Scientist: The target is a DUF86 domain-containing protein, or possibly one domain of it: MSPDHREVLERKLGMLQQFLADLAHYSHLDTPTRRREHYAIERLLQLLCESAADIGLQLLRADGYKLASSYREVFQVMRDRLGLPDDLADSLMDACAMRNVLTHLYDVIDLDRVVAAVEPAIDVYGRYAKWAQWKTDP

The starting binder is a nanobody: QVQLVESGGGLVQPGGRLRLSCAASGFTDDISLMQWYRQSPGTERELVAAIITTVDFTDYGDSVKGRFTISRDNAKTTVYLEMNSLKPEDTATYYCSAVSSGKGYWGRGTQVTVSS

Predicted structure:
């Protein structure tokens, strides 16, 4: 990996880590408070998914893969080409699919799903951050 | 059986220091996040410090930034909160929490009282 690619990836990893820290702020809040703050939680879940996929695309471009049509494809190809663990890839695809339900709706947002997603997202994206950091600087 | 046990609380004068410990035991999966929260009677819980344990990224509440430091000892699965320049407004019950396998866990808390 070139020094320029590593510097870009390190910056993107820092952003992911900051979004995780921001989301972790909500893990101590009770359900009524999370419901009041649901827009912030939804936005952080969206930013985490987009950030994880962007990091994934940069890693894939460094490996010679140039195009992905969806976030799901990004994580599938990372599993196949970069050794992203199967369970982590599945969890990332599920988290990104959940993001679409939570944030791109023509219908009423399911607040129960939003408030329940905080701890699972911390776990999934925390595991991804560790894996991506290792891939960037073994 | 998963447990988080806080220790190190007590009574201290303003300007003093304390070190809190949170011992994690019984976890079968990796812990993704450990945090310190605090709460005074009649208030909402306030984030004090967090560490994303997968990458050792730390963050702090605005009111404690520069005075408190979170750290961990992987060999003992223990997280610490070093509290310096303590103020009466830091008086609270301090709770440790962890996220593992998509679930949140809470300790029972330790009391910190800052008064002359």
């Amino acid at each position: 990996m070139s020094p320029d690619h590593r510097e870009v990836l390190e910056r993107k990893l820092g952003m992911l880590q900051q979004f995780l820290a921001d989301l972790a702020h909500y893990s101590h809040l009770d359900t009524p408070t999370r419901r009041r703050e649901h827009y912030a939680i939804e936005r952080l879940l969206q930013l985490l998914c987009e950030s994880a996929a962007d990091i994934g695309l940069q890693l894939l471009r460094a490996d010679g893969y140039k195009l992905a049509s969806s976030y799901r494809e990004v994580f599938q190809v990372m599993r196949d080409r970069l050794g992203l663990p199967d369970d982590l890839a599945d969890s990332l695809m599920d988290a990104c699919a959940m993001r679409n339900v939570l944030t791109h709706l023509y219908d009423v947002i399911d607040l129960d799903r939003v408030v329940a997603a905080v701890e699972p997202a911390i776990d999934v994206y925390g595991r991804y951050a560790k894996w991506a950091q290792w891939k960037t600087d073994p | 059986q998963v447990q988080l046990v806080e220790s190190g609380g007590g009574l201290v004068q303003p300007g003093g220091r304390l070190r809190l410990s949170c011992a994690a035991s019984g976890f079968t999966d990796d812990i993704s996040l450990m945090q310190w929260y605090r709460q005074s009677p009649g208030t909402e819980r306030e984030l004090v410090a967090a560490i994303i344990t997968t990458v050792d990224f730390t963050d702090y509440g605005d009111s404690v930034k520069g005075r408190f430091t979170i750290s961990r000892d992987n060999a003992k699965t223990t997280v610490y909160l070093e509290m310096n320049s303590l103020k009466p407004e830091d008086t609270a019950t301090y709770y440790c929490s962890a996220v593992s396998s998509g679930k949140g866990y809470w300790g029972r808390g330790t009391q910190v009282t800052v008064s002359s």

Where does it sit?

Colleague: On a helical surface, formed mainly by target residues from Gly14 to His28 and from Glu119 to Gln133. All the structures and outcomes here are model predictions, not experimental results. Mutations are always in the nanobody, which is numbered sequentially along its chain, and each step builds on the best design so far.

Scientist: The first step is Gly102His in CDR3, where the glycine grazes target Glu119, Pro120 and Asp123. What happens to binding?

Colleague: It is predicted to fall sharply, so Gly102 stays. The variant has no reliable placement on the target, leaving no contacts to interpret. Perhaps the loop needs glycine's flexibility or has no room for a ring.

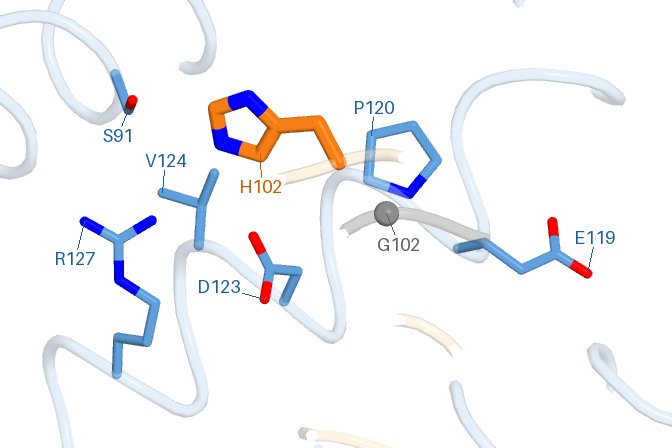
Gly102His near target Glu119, Pro120 and Asp123, with the old side chain gray, the new one orange and target residues blue. Only one of the repeated predictions is pictured each time, with dashes for its possible hydrogen bonds; some don't hold up in repeat predictions, and the text doesn't count them.

Scientist: Asp59 in CDR2 rests on target Ala21, close to target Asp22. Does Asp59Asn outperform the starting design?

Colleague: Yes, it is predicted to, and becomes the best design so far. Asn59 keeps the Ala21 contact with a similar shape but no charge, probably relieving repulsion from Asp22. The gain comes even though binder Tyr37 loses hydrogen bonds to target Ser27 and the His28 backbone.

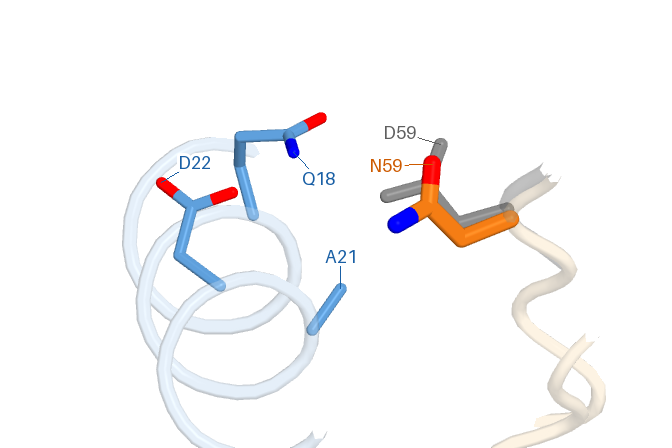
Asp59Asn beside target Ala21 and Asp22.

Scientist: Ser32 in CDR1 hydrogen-bonds to target Asp123. Would Ser32Thr make the binder better?

Colleague: Probably, yes: predicted binding improves, and the mutation is kept. Thr32 lies against Asp123 without the hydrogen bond. Its extra methyl group may give a snugger fit, worth more than an exposed bond that competes with water.

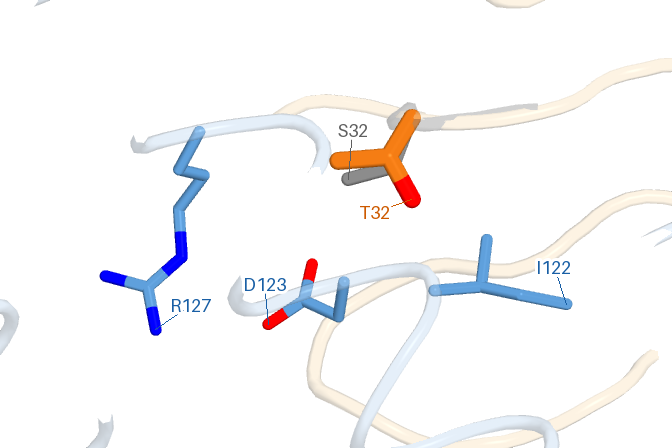
Ser32Thr near target Ile122, Asp123 and Arg127.

Scientist: Next is Val55Thr + Ser101Gly. Val55 in CDR2 touches target Gln17, Ala129 and Lys130, while the backbone of Ser101 in CDR3 hydrogen-bonds to target Asp123. Weaker or stronger?

Colleague: Stronger in the prediction, so both carry forward. Thr55 hydrogen-bonds to Gln17 and nestles against Gln17, Ala129 and target Gln133, while Gly101 only brushes Asp123. A hydroxyl on a valine-sized side chain plausibly suits those glutamines, but the credit can't be divided between the mutations.

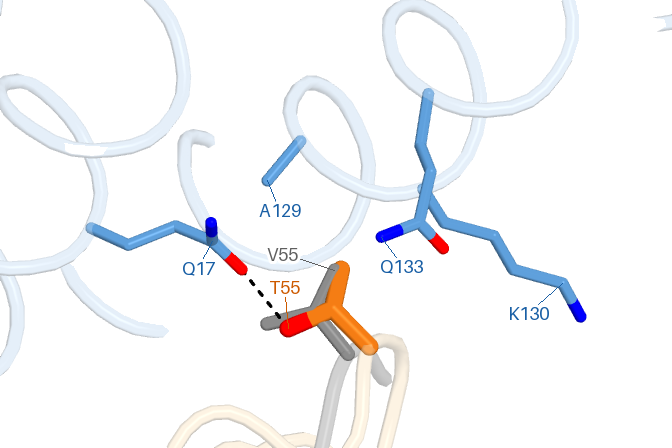
Val55Thr among target Gln17, Ala129, Lys130 and Gln133.

Scientist: Thr54 in CDR2 hydrogen-bonds to the backbone of target Gly126 and touches both that residue and Lys130. Lys103 in CDR3 skims target Glu119. What's the verdict on Thr54Trp + Lys103Ala?

Colleague: Unfavorable: much weaker predicted binding, and neither is kept. Trp54 touches only Lys130, and Ala103 still skims Glu119. Tryptophan may be too bulky to settle against the helix at Gly126, or removing a positive charge near Glu119 may hurt. Either could be responsible.

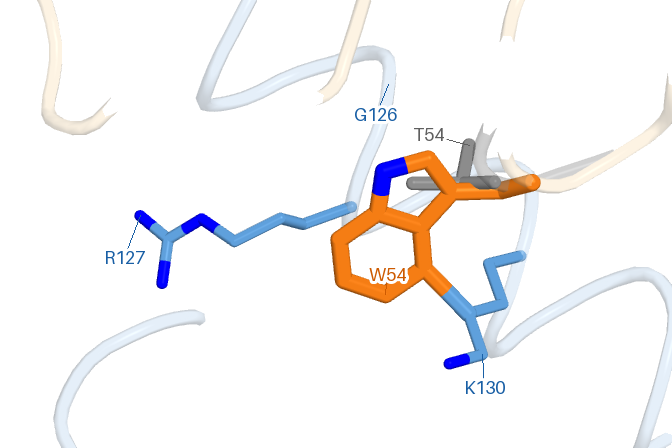
Thr54Trp near target Gly126, Arg127 and Lys130.

Scientist: Should I expect Thr54Ile, at that same contact with Gly126 and Lys130, to boost binding?

Colleague: No, expect about the same, so Thr54 remains. Ile54 gives up the hydrogen bond but lies along target Gly126, Arg127 and Lys130. Isoleucine branches like threonine, and its added nonpolar contact may offset the lost bond.

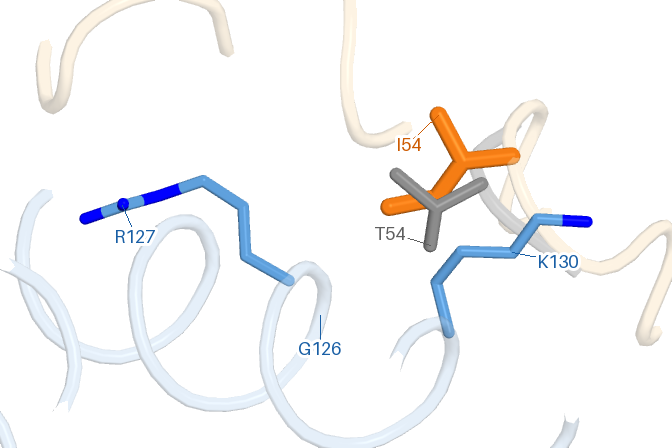
Thr54Ile against target Gly126, Arg127 and Lys130.

Scientist: Phe57 in CDR2 covers target Gln17, Gln18 and Ala21. What happens to binding with Phe57Gly?

Colleague: It likely drops a long way, and the mutation is discarded. Gly57 hardly reaches Gln17 and leaves Gln18 and Ala21 altogether. Removing the ring presumably sacrifices a broad contact with that helix.

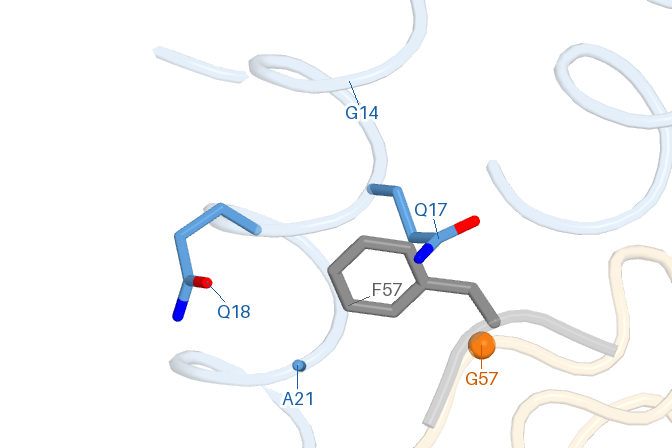
Phe57Gly facing target Gln17, Gln18 and Ala21.

Scientist: Does Phe57Ile outperform the best design so far, with its ring over those same residues?

Colleague: No, it is predicted to underperform badly, so Phe57 stays. Ile57 contacts only target Gln17, and binder Thr55 loses its hydrogen bond to that residue. A branched hydrophobic side chain apparently can't span the surface that a flat ring does.

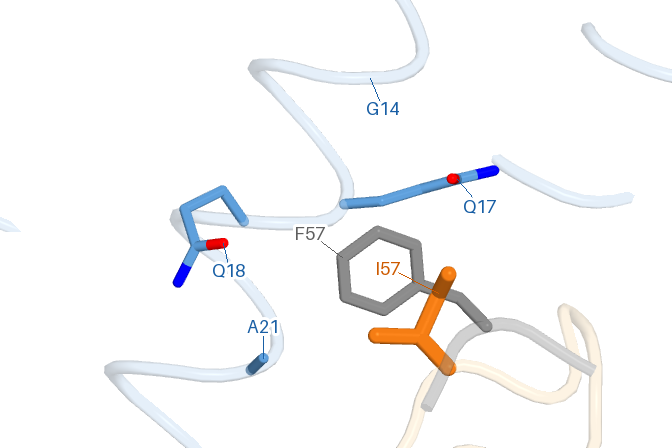
Phe57Ile near target Gln17, Gln18 and Ala21.

Scientist: Val99 in CDR3 sits against target Glu119 and Ile122. Would Val99His make the binder better?

Colleague: Probably not; predicted binding is far worse, and valine is retained. His99 keeps Ile122 and gains a hydrogen bond to target Ser27, but leaves Glu119. A larger, polar ring may fit poorly beside the nonpolar Ile122, at a cost the new bond doesn't repay.

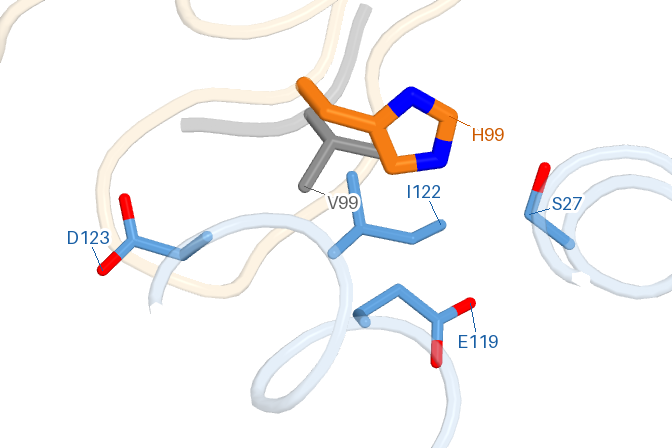
Val99His among target Ser27, Glu119 and Ile122.

Scientist: Gly101 in CDR3 has only glancing contact with target Asp123. Weaker or stronger with Gly101Tyr?

Colleague: Weaker, by the prediction, so glycine stays. Tyr101 restores the backbone hydrogen bond to Asp123 that serine made, so the contacts don't explain the decline. The loop may simply prefer a small residue here.

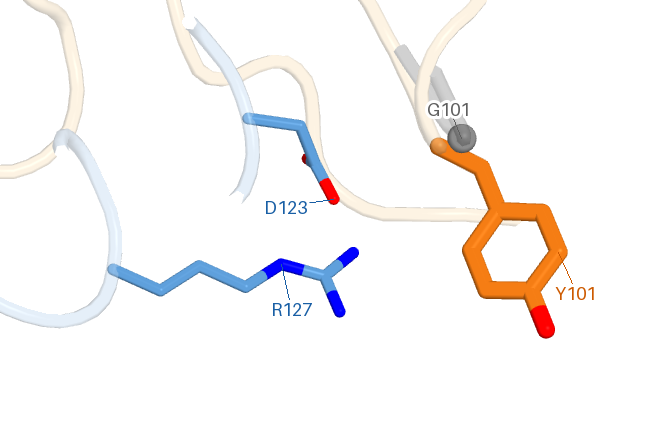
Gly101Tyr near target Asp123 and Arg127.

Scientist: Back to Phe57, lying across target Gln17, Gln18 and Ala21. What's the verdict on Phe57Leu?

Colleague: Unfavorable: modelled binding is far weaker, and it is set aside. Leu57 reaches only Gln17, which binder Ile52 stops touching. As with isoleucine, being hydrophobic seems insufficient without the ring's breadth.

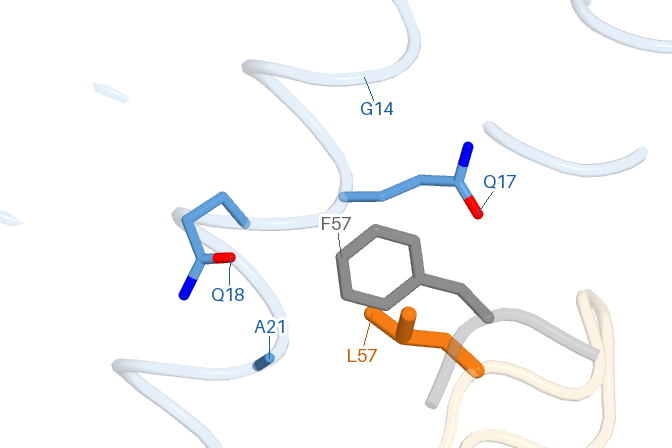
Phe57Leu beside target Gln17, Gln18 and Ala21.

Scientist: Should I expect a boost from Phe57Lys, which puts a long, charged side chain on that patch?

Colleague: No, expect a steep decline, so phenylalanine remains. Lys57 also touches just target Gln17 and forms no salt bridge. A thin, flexible chain probably can't provide the missing cover over Gln18 and Ala21.

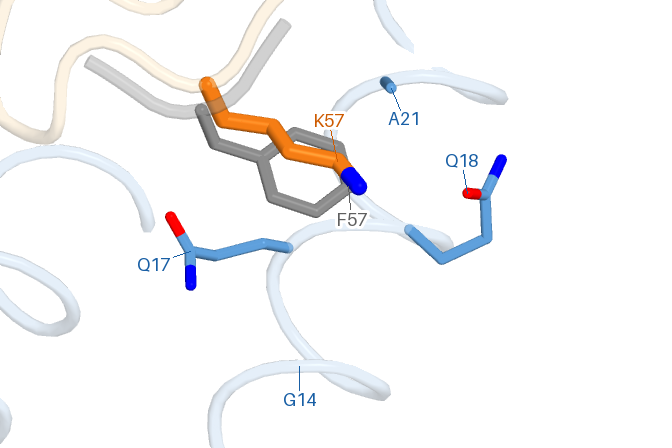
Phe57Lys near target Gln17, Gln18 and Ala21.

Scientist: Thr55 in CDR2 hydrogen-bonds to target Gln17 and also touches Ala129 and Gln133. What happens to binding with Thr55Leu?

Colleague: It likely goes down heavily, and Thr55 is kept. Leu55 contacts target Gln17, Ala129 and Lys130, as valine did, with no hydrogen bond. Binder Ile52 loses target Gln17 and binder Phe57 loses target Gln18, suggesting that the extra bulk also displaces its neighbors.

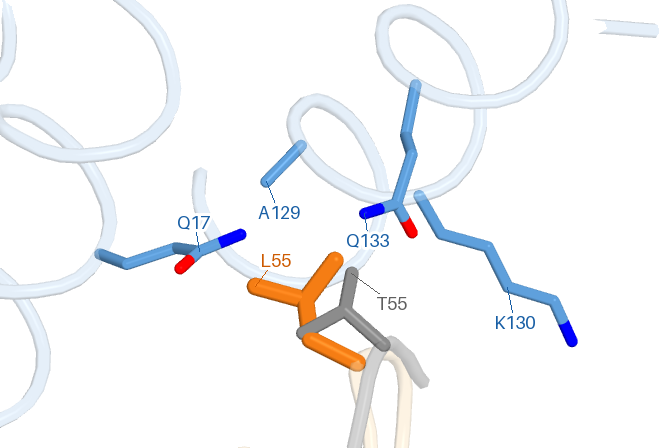
Thr55Leu among target Gln17, Ala129, Lys130 and Gln133.

Scientist: Now Phe57Leu + Gly104Leu. Phe57 spans target Gln17, Gln18 and Ala21, and Gly104 in CDR3 grazes target Glu119. Does the pair outperform the best design so far?

Colleague: No, it falls far short in the prediction, and neither carries forward. Leu104 settles against Glu119, but Leu57 again contacts only Gln17. Phe57Leu alone gives a large predicted loss, so it could account for this one.

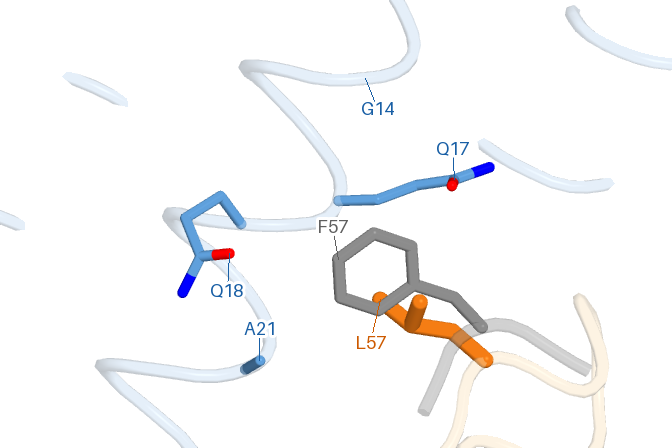
Phe57Leu, from the paired mutations, near target Gln17, Gln18 and Ala21.

Scientist: Would Thr55Gly make the binder better? It replaces the side chain that meets target Gln17, Ala129 and Gln133.

Colleague: Probably not; predicted binding is much worse, so threonine stays. Gly55 retains just a faint touch on Gln133. Taken with leucine, this suggests a space that needs filling by something compact, ideally able to hydrogen-bond.

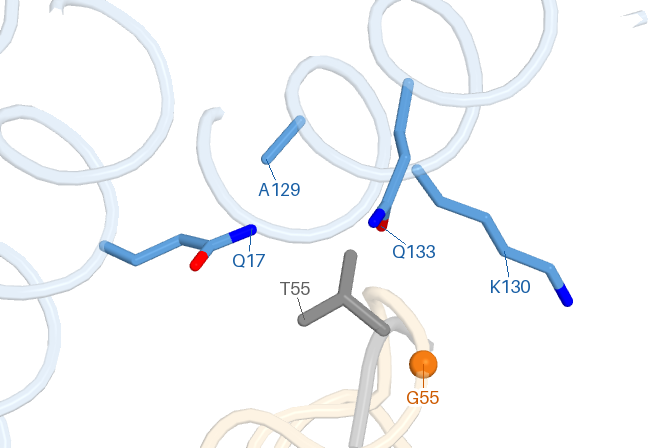
Thr55Gly near target Gln17, Ala129 and Gln133.

Scientist: Thr32 in CDR1 leans on target Asp123. Weaker or stronger with Thr32Gly?

Colleague: Much weaker, as modelled, and it is dropped. Gly32 makes no lasting contact with the target. With threonine ahead of both serine and glycine, some bulk against Asp123 seems useful, though glycine may also loosen the loop.

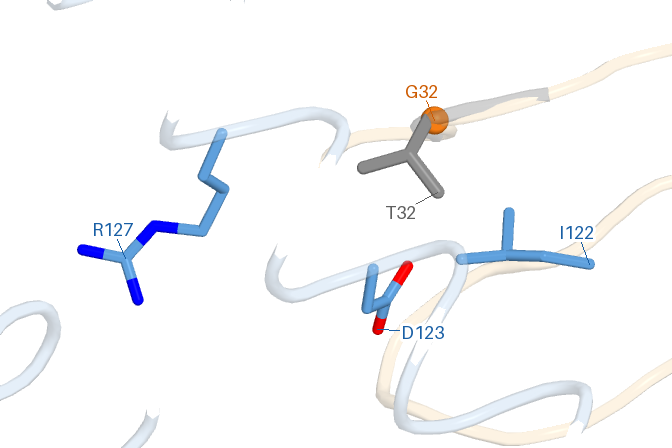
Thr32Gly near target Ile122, Asp123 and Arg127.

Scientist: Ile52 in CDR2 touches target Gln17 and Leu20. What's the verdict on Ile52Val?

Colleague: Unfavorable: weaker predicted binding, so isoleucine remains. Val52 loses Gln17 and scarcely reaches Leu20. Being one carbon shorter probably leaves a gap in this hydrophobic contact.

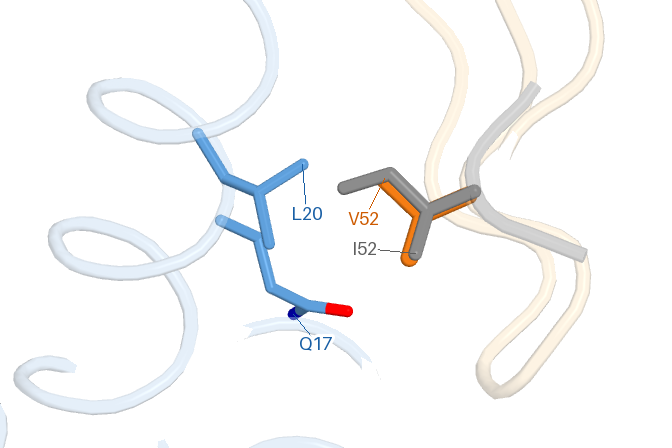
Ile52Val beside target Gln17 and Leu20.

Scientist: Gly104 in CDR3 only brushes target Glu119. Should I expect Gly104Leu on its own to boost binding?

Colleague: No, expect no real change, so Gly104 stays. Leu104 rests on target Ser27 and Glu119, while binder Gln35 loses its contact with target Ala24. Leucine may gain little against such polar partners. This also points to Phe57Leu as the source of the pair's decline.

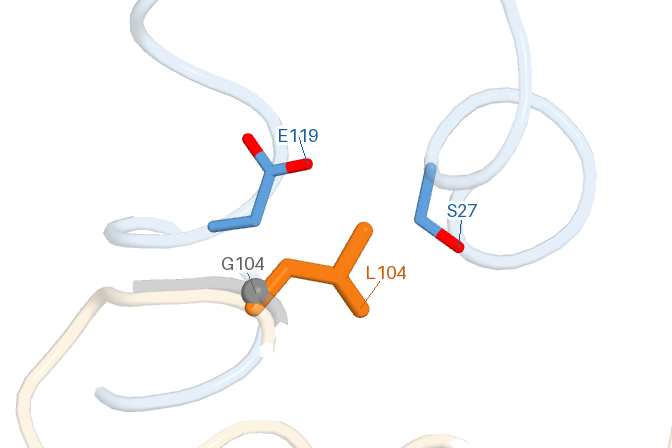
Gly104Leu against target Ser27 and Glu119.

Scientist: Which design comes out best overall?

Colleague: The one with Ser32Thr + Val55Thr + Asp59Asn + Ser101Gly. It has a confidently modelled interface and is predicted to bind far better than the start: QVQLVESGGGLVQPGGRLRLSCAASGFTDDITLMQWYRQSPGTERELVAAIITTTDFTNYGDSVKGRFTISRDNAKTTVYLEMNSLKPEDTATYYCSAVSGGKGYWGRGTQVTVSS

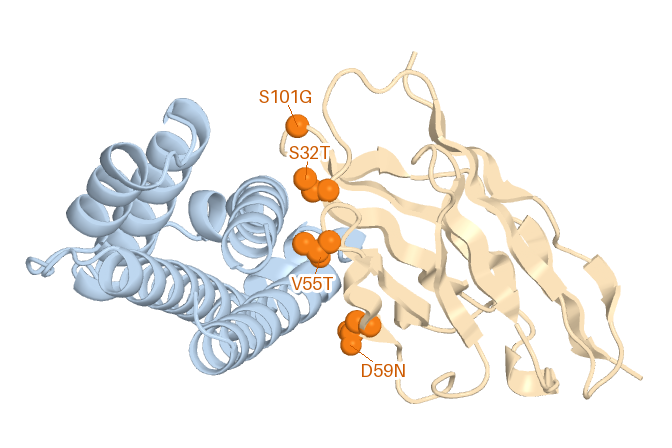
The final complex, with the target pale blue, the binder pale orange and the side chains that differ from the start as orange spheres.

Scientist: So what does this target want from a binder?

Colleague: The predictions favor close fit, especially in CDR2. They favor phenylalanine's ring at binder position 57 over target Gln17, Gln18 and Ala21, isoleucine at 52 to reach target Leu20, and a compact, polar threonine at 55 by target Gln17. Position 59 does better with neutral asparagine near target Asp22, and 54 accepts threonine or isoleucine against target Gly126.

Elsewhere they favor threonine at 32 against target Asp123, a small nonpolar valine at 99 beside target Ile122, and glycine over large rings at 101 and 102. Binder Leu33, Gln35, Tyr37 and Trp106 complete the interface around target Ala24, Ser27, His28 and Ile122, though their importance is untested.

The predictions argue against negative charge near Asp22, trimming side chains that already fit, and crowding position 55. Nor do they reward hydrogen bonds for their own sake: His99 and Tyr101 each add one, and both are predicted to bind worse.